# Side-chain changes in a minibinder against At5g23170

The target is the serine/threonine-protein kinase-like protein At5g23170 from Arabidopsis thaliana.

Target sequence: MKEFDYDKLVTAIDRFSPSKLIGKGSHGYVYKALLHHQDVDETRQRVVAIKTPSSLSPSSPSSSSSSKSEQTKKLENEIDVMSSLPYHPHVLSFLGHAEKKLMVVEYMPNESLYQLLHVSTDPLPTWLKRIEIALQIASAVHFLHEHGIIHRDIKSENILFDSNWEAKLADFGLAVDFGGDKKIRPAPAGTIGYLDPCYTLPENLSMKTDVYSYGVVLLEIVSCRKAIDVSRSPASIVDWAVPLIKEGRIGEICGGGGGGSGVFRGMSLRLLRMAARCVSSDVESRPCFGEITAEIVACLAEPLKSLPLWMSVLRRVVKLKRRKKRLRETLTWPGQTCRVW

Starting binder: GDEEELLEELVEQIFEIIDRYDDEDDLLIIFFKLIKLVERLGPSPEIFYEAMLQVVSYYGEDDPDISDDDAKELAKQFADEVIKAYIMRALS

Folding the sequences together gives this model.
Amino acid sequence: MKEFDYDKLVTAIDRFSPSKLIGKGSHGYVYKALLHHQDVDETRQRVVAIKTPSSLSPSSPSSSSSSKSEQTKKLENEIDVMSSLPYHPHVLSFLGHAEKKLMVVEYMPNESLYQLLHVSTDPLPTWLKRIEIALQIASAVHFLHEHGIIHRDIKSENILFDSNWEAKLADFGLAVDFGGDKKIRPAPAGTIGYLDPCYTLPENLSMKTDVYSYGVVLLEIVSCRKAIDVSRSPASIVDWAVPLIKEGRIGEICGGGGGGSGVFRGMSLRLLRMAARCVSSDVESRPCFGEITAEIVACLAEPLKSLPLWMSVLRRVVKLKRRKKRLRETLTWPGQTCRVW
Amino acid sequence: GDEEELLEELVEQIFEIIDRYDDEDDLLIIFFKLIKLVERLGPSPEIFYEAMLQVVSYYGEDDPDISDDDAKELAKQFADEVIKAYIMRALS
């Protein structure tokens, strides 16, 4: 975990200039900054995102110090959670912080899944790209749950794309360490339309809370509809989609071309039935993320049945990689990992 | 020339794709990324095989259970599966 110089970060965002502002998180504002090579990876310039609870005007005192304390605590919590996690390709990279007041993360130039599905005028992603995104995020949440972390705010606005259009789960401001010594059970929180309706008391928090929110995102990906759209009846994507799924009317759900017809219809039906399980009012019947990832993999692998060797061959190559990596790590001096190429 | 530069880029990109993912659950992600790499760079099957052979040989070079012939067969099977999947996708 890297600690940055606070004043250098403030300078890099032009002292909280609106021209550097790129968005909001659960704790406050997000700024785009260019860090010089000595501040990141010692020899390189890097574009980063800087998260802060500070307002655009430091001279504008809030009416309450407890309000500032809550924002600071949320940022400190996010820093603590993200710094405890090892690398995962589909979790937003944590780069460091300054005095637990400013948080530095990788910059995601292609914005959010919400933007891609609901705001952009560009063509919607292909069916296969949409399911790839669904798998990438399921893999990210599975990783979090294996590390005892519940995200609590999974939604399309918190799924961001890097320069290669790879999806990453972001914004850990509401995350809790559920698998540690003593479970912390905060008051229910989340986002309308994604928040598990069964999560009404602190003791109702579980990993299945994230499963519900993911199920809403999966419906969003397949249908290209917003989680909540007040111009529609019903306004909730769940209330709209679940009856249609139960009746097998998936052609009315699949939006933006593909997915509802031909070779993709069976895949779409399987994914939508899984999404309906994710948003079930019976919390115990909801799948875990191990099941979710396996089902998406099975769906994507179905068209590849005529290629019976691809999985076994790839598994063998990955095993060779793992064995080589393990041997190199056991032969290096403590505290040093070297990657050659 | 141009083929040598393509081969070098393929090798680098294949390493990057495979090295990024360690989990059994990521195999399909890797496979689709390799299909997209073939689509983007347009290599001949022979050049793609040569790139795959370099990658598989590197991972297996210190492994006593993998002969040079085993690495060639694995690389051929792997390259063939990616190319077949790319062709199937292009025709559907």
């Amino acid at each position: 975990m890297k600690e940055f110089d606070y004043d250098k970060l403030v300078t890099a965002i032009d002292r909280f200039s609106p021209s550097k502002l790129i968005g909001k998180g659960s704790h406050g504002y997000v700024y785009k900054a260019l860090l010089h090579h000595q501040d990141v990876d010692e020899t390189r310039q890097r574009v980063v995102a800087i998260k802060t609870p500070s307002s655009l005007s430091p001279s504008s005192p809030s009416s309450s110090s407890s309000s500032k304390s809550e924002q600071t605590k949320k940022l400190e919590n996010e820093i603590d959670v993200m710094s405890s996690l090892p690398y995962h390709p589909h979790v937003l990279s944590f780069l460091g912080h300054a005095e637990k007041k400013l948080m530095v993360v990788e910059y995601m130039p292609n914005e959010s899944l919400y933007q891609l599905l609901h705001v952009s005028t560009d063509p919607l992603p292909t069916w296969l790209k949409r399911i790839e995104i669904a798998l990438q995020i399921a893999s990210a949440v599975h990783f979090l749950h294996e590390h005892g972390i519940i995200h609590r705010d999974i939604k399309s606005e918190n799924i961001l794309f890097d320069s290669n259009w790879e999806a990453k789960l972001a914004d850990f401001g509401l995350a809790v360490d559920f698998g540690g010594d003593k479970k912390i059970r905060p008051a229910p929180a989340g986002t309308i339309g994604y928040l598990d309706p069964c999560y009404t008391l602190p003791e109702n928090l579980s990993m299945k809370t994230d499963v519900y929110s993911y199920g809403v995102v999966l419906l969003e990906i397949v249908s290209c509809r917003k989680a909540i759209d007040v111009s529609r009846s019903p306004a909730s994507i769940v209330d709209w989609a679940v009856p249609l799924i139960k009746e097998g009317r998936i052609g009315e759900i699949c939006g933006g071309g593909g997915g509802g017809s031909g070779v993709f219809r069976g895949m779409s039906l399987r994914l939508l039935r899984m999404a309906a399980r994710c948003v079930s009012s019976d919390v115990e019947s909801r799948p875990c993320f191990g099941e979710i990832t396996a089902e998406i993999v099975a769906c994507l692998a179905e068209p590849l049945k005529s290629l019976p060797l691809w999985m076994s061959v790839l598994r063998r190559v990955v095993k060779l990689k793992r064995r080589k990596k393990r041997l190199r790590e056991t032969l290096t001096w403590p505290g040093q990992t070297c990657r050659v190429w | 020339g141009d083929e040598e530069e393509l081969l070098e880029e393929l090798v680098e990109q294949i390493f990057e794709i495979i090295d990024r993912y360690d989990d059994e659950d990521d195999l399909l992600i890797i496979f689709f990324k390799l299909i997209k790499l073939v689509e983007r760079l347009g290599p001949s099957p022979e050049i793609f095989y040569e790139a795959m052979l370099q990658v598989v040989s590197y991972y297996g070079e210190d492994d006593p259970d993998i002969s040079d012939d085993d690495a060639k067969e694995l690389a051929k099977q792997f390259a063939d599966e990616v190319i077949k999947a790319y062709i199937m996708r292009a025709l559907s």

All structures and binding outcomes here are computed predictions, with no measurements behind them.

## Round 1: D to N at position 26, F to V at position 31

Together these changes rank worse than the starting design, our first parent. On the binder's second helix, D26 hydrogen-bonds to target S139, and F31 rests against target L304 and W310. The variant cannot be placed reliably, so its contacts are unknown. Valine probably fills less space than the ring it replaces, but position 26 also loses its charge, and the two effects cannot be separated.

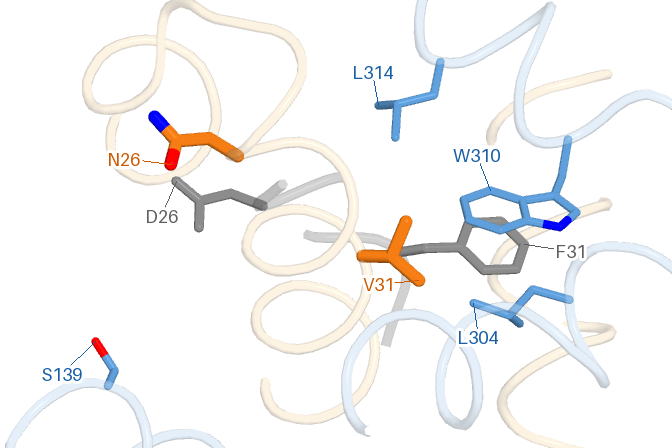
D to N at position 26 and F to V at position 31 near target S139, L304 and W310, with old side chains gray, new ones orange and target residues blue. The close-ups each come from a single predicted structure, whose polar contacts are dashed; a bond that most other predictions lack is treated as absent in the text.

## Round 2: Y to H at position 59, D to T at position 62

The result is a predicted loss. In the parent, Y59 on the third helix lies against target V317, L320 and K321, while loop residue D62 forms a salt bridge with target K324. Histidine offers less nonpolar surface and threonine has no charge. Either could matter, but there is no trustworthy model of the new complex to consult.

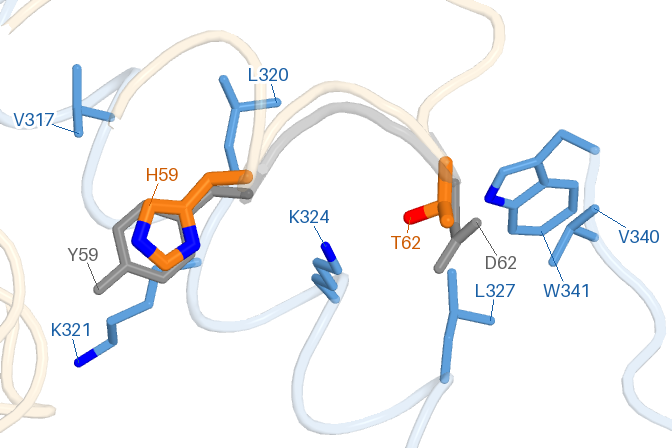
Y to H at position 59 and D to T at position 62, with target V317, L320, K321 and K324.

## Round 3: F to L at position 78

The modelled interface improves, and this variant becomes the parent. From the binder's fourth helix, L78 touches the same target residues as F78 did: V313, L314 and V317. Binder V56 now reaches V317 too. A smaller, still hydrophobic side chain may let the neighboring helices settle more closely onto this aliphatic patch.

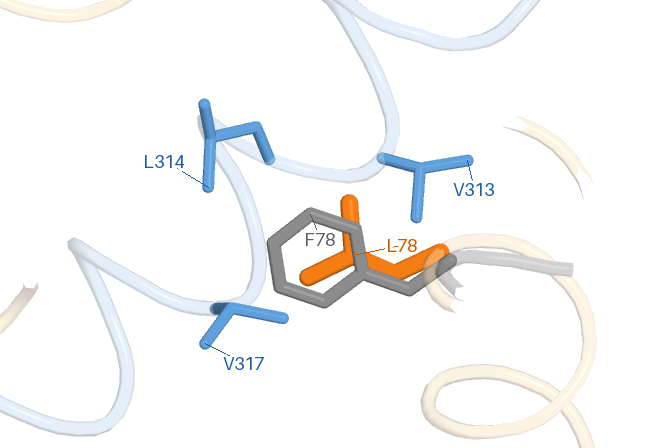
F to L at position 78, beside target V313, L314 and V317.

## Round 4: K to R at position 33

The ranking is essentially unchanged, so the parent stays. K33, on the binder's second helix, forms a salt bridge with target E166, whereas R33 simply lies against that glutamate. Elsewhere, binder R20 picks up a salt bridge with target D162, and the two shifts may roughly cancel.

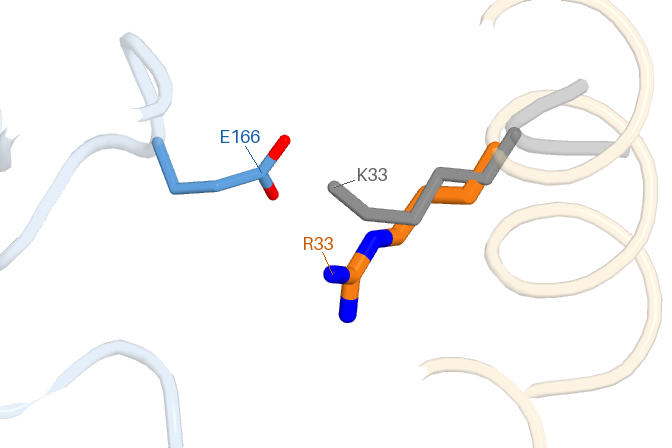
K to R at position 33, beside target E166.

## Round 5: F to Y at position 31, K to E at position 36

This pair is predicted to destabilize the complex. In the parent, F31 meets target L304 and W310, while K36, further along the same helix, pairs with target E132 despite the positive target K129 nearby. No dependable binding geometry emerges for the variant. Plausible costs are a hydroxyl in a nonpolar site and a negative charge facing E132, though this round isolates neither.

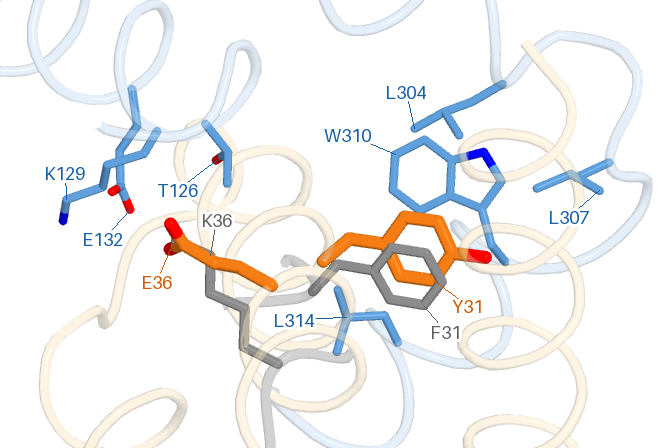
F to Y at position 31 and K to E at position 36, with target K129, E132, L304 and W310.

## Round 6: F to M at position 32, K to R at position 36

The variant ranks about level with the parent and is not kept. F32, on the binder's second helix, sits against target L300, whereas M32 only grazes L128, E132 and L300. Binder R36 leans on the like-charged target K129 and lacks the lysine's salt bridge to E132. These contacts look poorer, so they do not readily explain the tie.

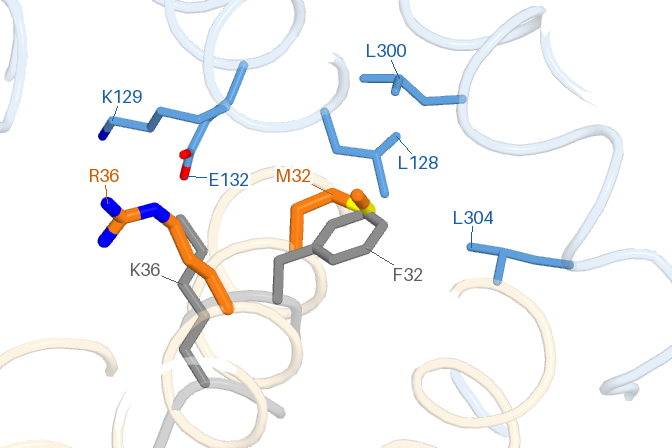
F to M at position 32 and K to R at position 36, with target L128, K129, E132 and L300.

## Round 7: D to M at position 62

Neither a gain nor a loss is predicted, and the parent keeps D62. The binder loop gives up its salt bridge to target K324, and methionine merely brushes target L327. That bridge seems dispensable, perhaps because binder E61 can also pair with K324. Suspicion for round 2 shifts toward position 59, although threonine at 62 need not behave like methionine.

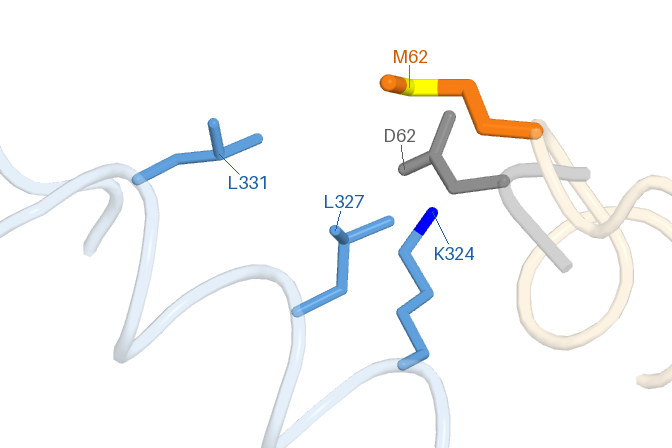
D to M at position 62, near target K324, L327 and L331.

## Round 8: F to Y at position 31

On its own, this change ranks worse. The parent's F31 nestles against target L304 and W310, while the tyrosine variant has no reliable placement. The only addition is a hydroxyl, which may crowd the site or be buried without a hydrogen-bond partner. This change could suffice to explain round 5, though that does not clear the glutamate at 36.

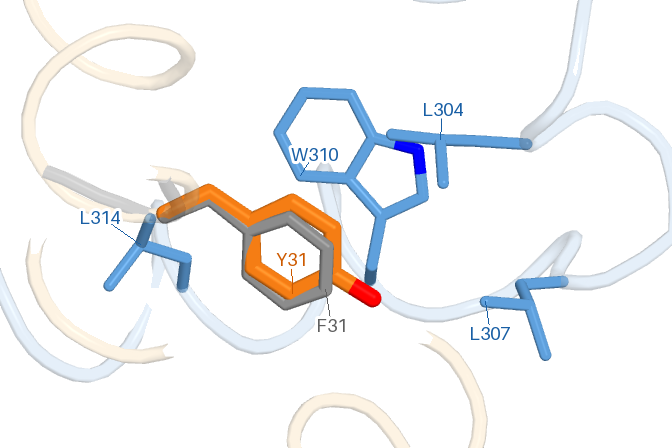
F to Y at position 31, overlaid on the parent's pose, with target L304, L307, W310 and L314.

## Round 9: L to V at position 27, L to F at position 78

A predicted loss follows. The parent's L27, on the second helix, contacts target L314, R315 and V318, next to the patch covered by binder L78. How the variant sits is uncertain. Valine has a shorter reach and favors helices less than leucine, but restoring F78 also undoes the gain of round 3, so the cost of V27 itself is unknown.

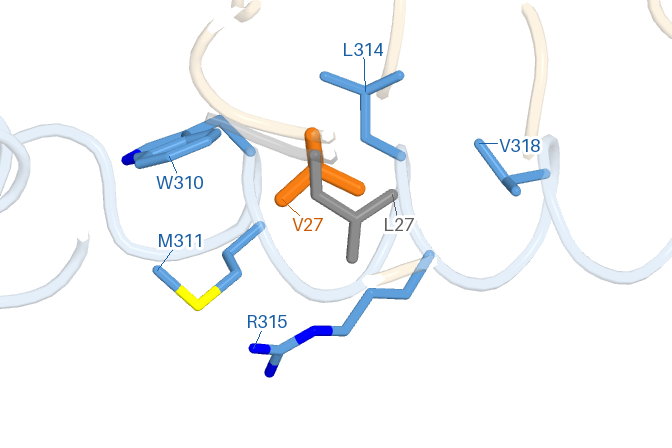
L to V at position 27, with target L314, R315 and V318.

## Round 10: K to R at positions 33 and 36

The double change is predicted to stabilize the complex, and both arginines pass into the new parent. Binder R33 lies along target E166 and keeps the salt bridge to it. Binder R36 bridges to both E132 and E166 of the target, while resting against K129 despite their like charges.

Arginine's broad guanidinium group can engage neighboring carboxylates, which may suit this acidic patch. R33 alone is neutral in round 4, as is R36 alongside M32 in round 6. The arginines may therefore cooperate, or M32 may mask a benefit of R36.

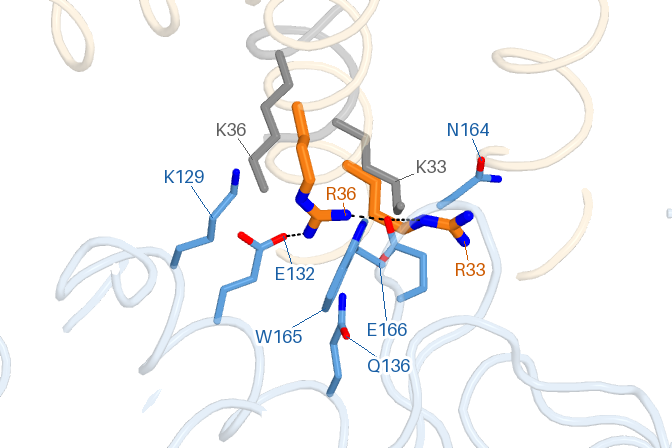
K to R at positions 33 and 36, with target K129, E132 and E166.

## Round 11: R to E at position 36

With this charge reversal, the modelled interface deteriorates. The salt bridges from position 36 to target E132 and E166 disappear, and E36 touches target L128 instead. Binder L28, I29 and F32 gain contacts with target A301, E132 and L128, respectively. Meanwhile binder R20 leaves target Y87, and binder Y21 leaves target P89 and H90. The likely lesson is that position 36 responds more to the target's glutamates than to K129.

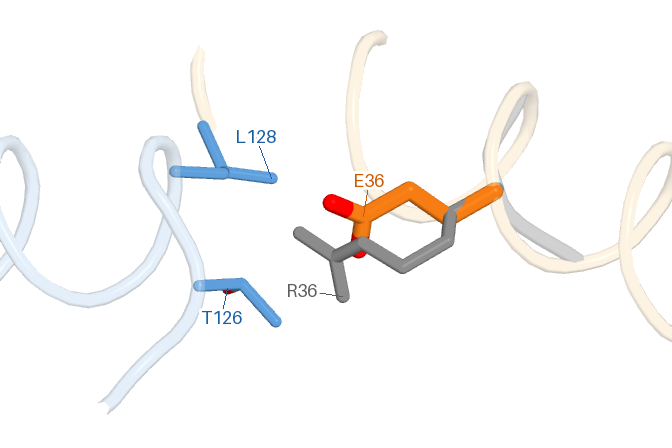
R to E at position 36, with the parent overlaid on the variant's pose near target T126 and L128.

## Round 12: R to M at position 89

The predicted gain is large, and M89 is carried forward. On the binder's fourth helix, R89 contacts target L128, while methionine reaches both L128 and L304. Binder F32 and R36 also close in on L128, and binder L28 meets target A301. A flexible, uncharged side chain probably suits these leucines because it extends the hydrophobic cluster without burying a charge.

The binder's R20 and Y21 contacts lost in round 11 are lost here too, which suggests they are not the main reason for that earlier result.

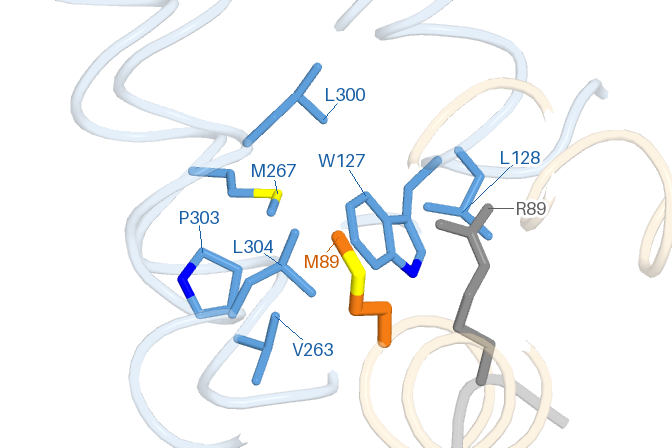
R to M at position 89, among target L128, V263, M267 and L304.

## Round 13: Q to E at position 13, P to D at position 64

The ranking holds about steady, and neither change is kept. Q13, on the binder's first helix, only skims target N164, and E13 finds no lasting partner. Loop position 64 makes no persistent target contact with either side chain. Binder R20 loses touch with target P89 at no evident cost. Both changed sites seem too peripheral for the added charges to matter.

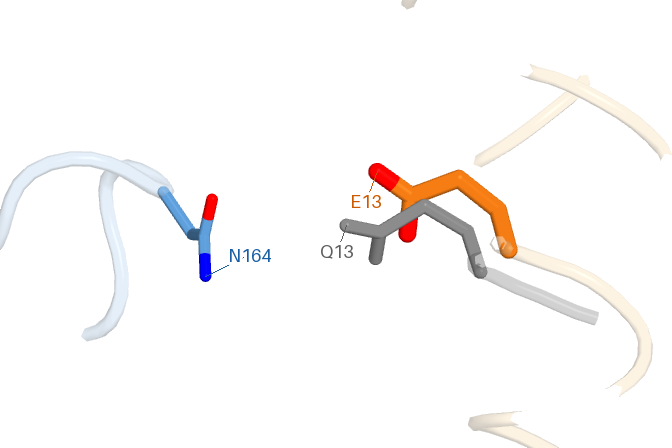
Q to E at position 13, near target N164.

## Round 14: F to M at position 32

This single change ranks worse, leaving the parent in place. Binder F32 now spans target L128, I131, E132 and L300, of which methionine retains only L300. New contacts from binder I35 to target L128 and binder L74 to target V313 apparently do not compensate. The broad ring probably fills this site better. The tie in round 6 is compatible with that reading, since there F32 is less extensively engaged and position 36 changes too.

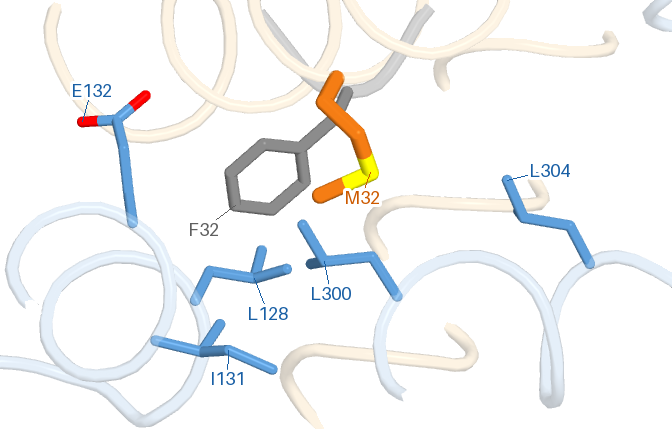
F to M at position 32, with target L128, I131, E132 and L300.

## The final design and what the target wants

The best design comes from round 12 and ranks far better than the start. It carries K to R at positions 33 and 36, F to L at position 78 and R to M at position 89, and its interface is predicted with confidence.

Final binder: GDEEELLEELVEQIFEIIDRYDDEDDLLIIFFRLIRLVERLGPSPEIFYEAMLQVVSYYGEDDPDISDDDAKELAKQLADEVIKAYIMMALS

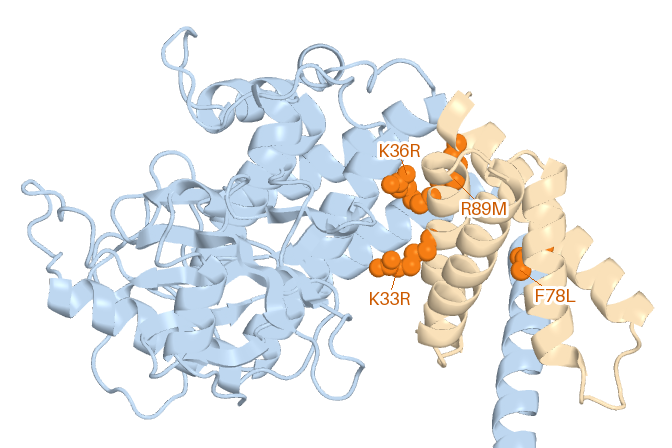
The final complex, with the target pale blue, the binder pale orange and side chains that differ from the start as orange spheres.

The predictions favor a closely fitted hydrophobic core. On the binder, that means phenylalanine at 31 against target L304, W310 and L314, phenylalanine at 32 between target L128 and L300, leucine at 78 on the target's V313 patch, and methionine at 89 against target L128 and L304. Binder L27 and Y59 extend this surface, though neither is tested alone.

Around the core, the models favor complementary charge. Arginines at binder positions 33 and 36 face target E166 and E132. Binder D22, E24, E61, D63 and D65, none of them varied, meet the target's basic stretch from R315 to K325. Binder positions 13, 62 and 64 tolerate the changes tried.

In the binder, the predictions argue against a hydroxyl on the ring at 31, methionine at 32, an acid at 36, the bulkier phenylalanine at 78 and a charged arginine at 89.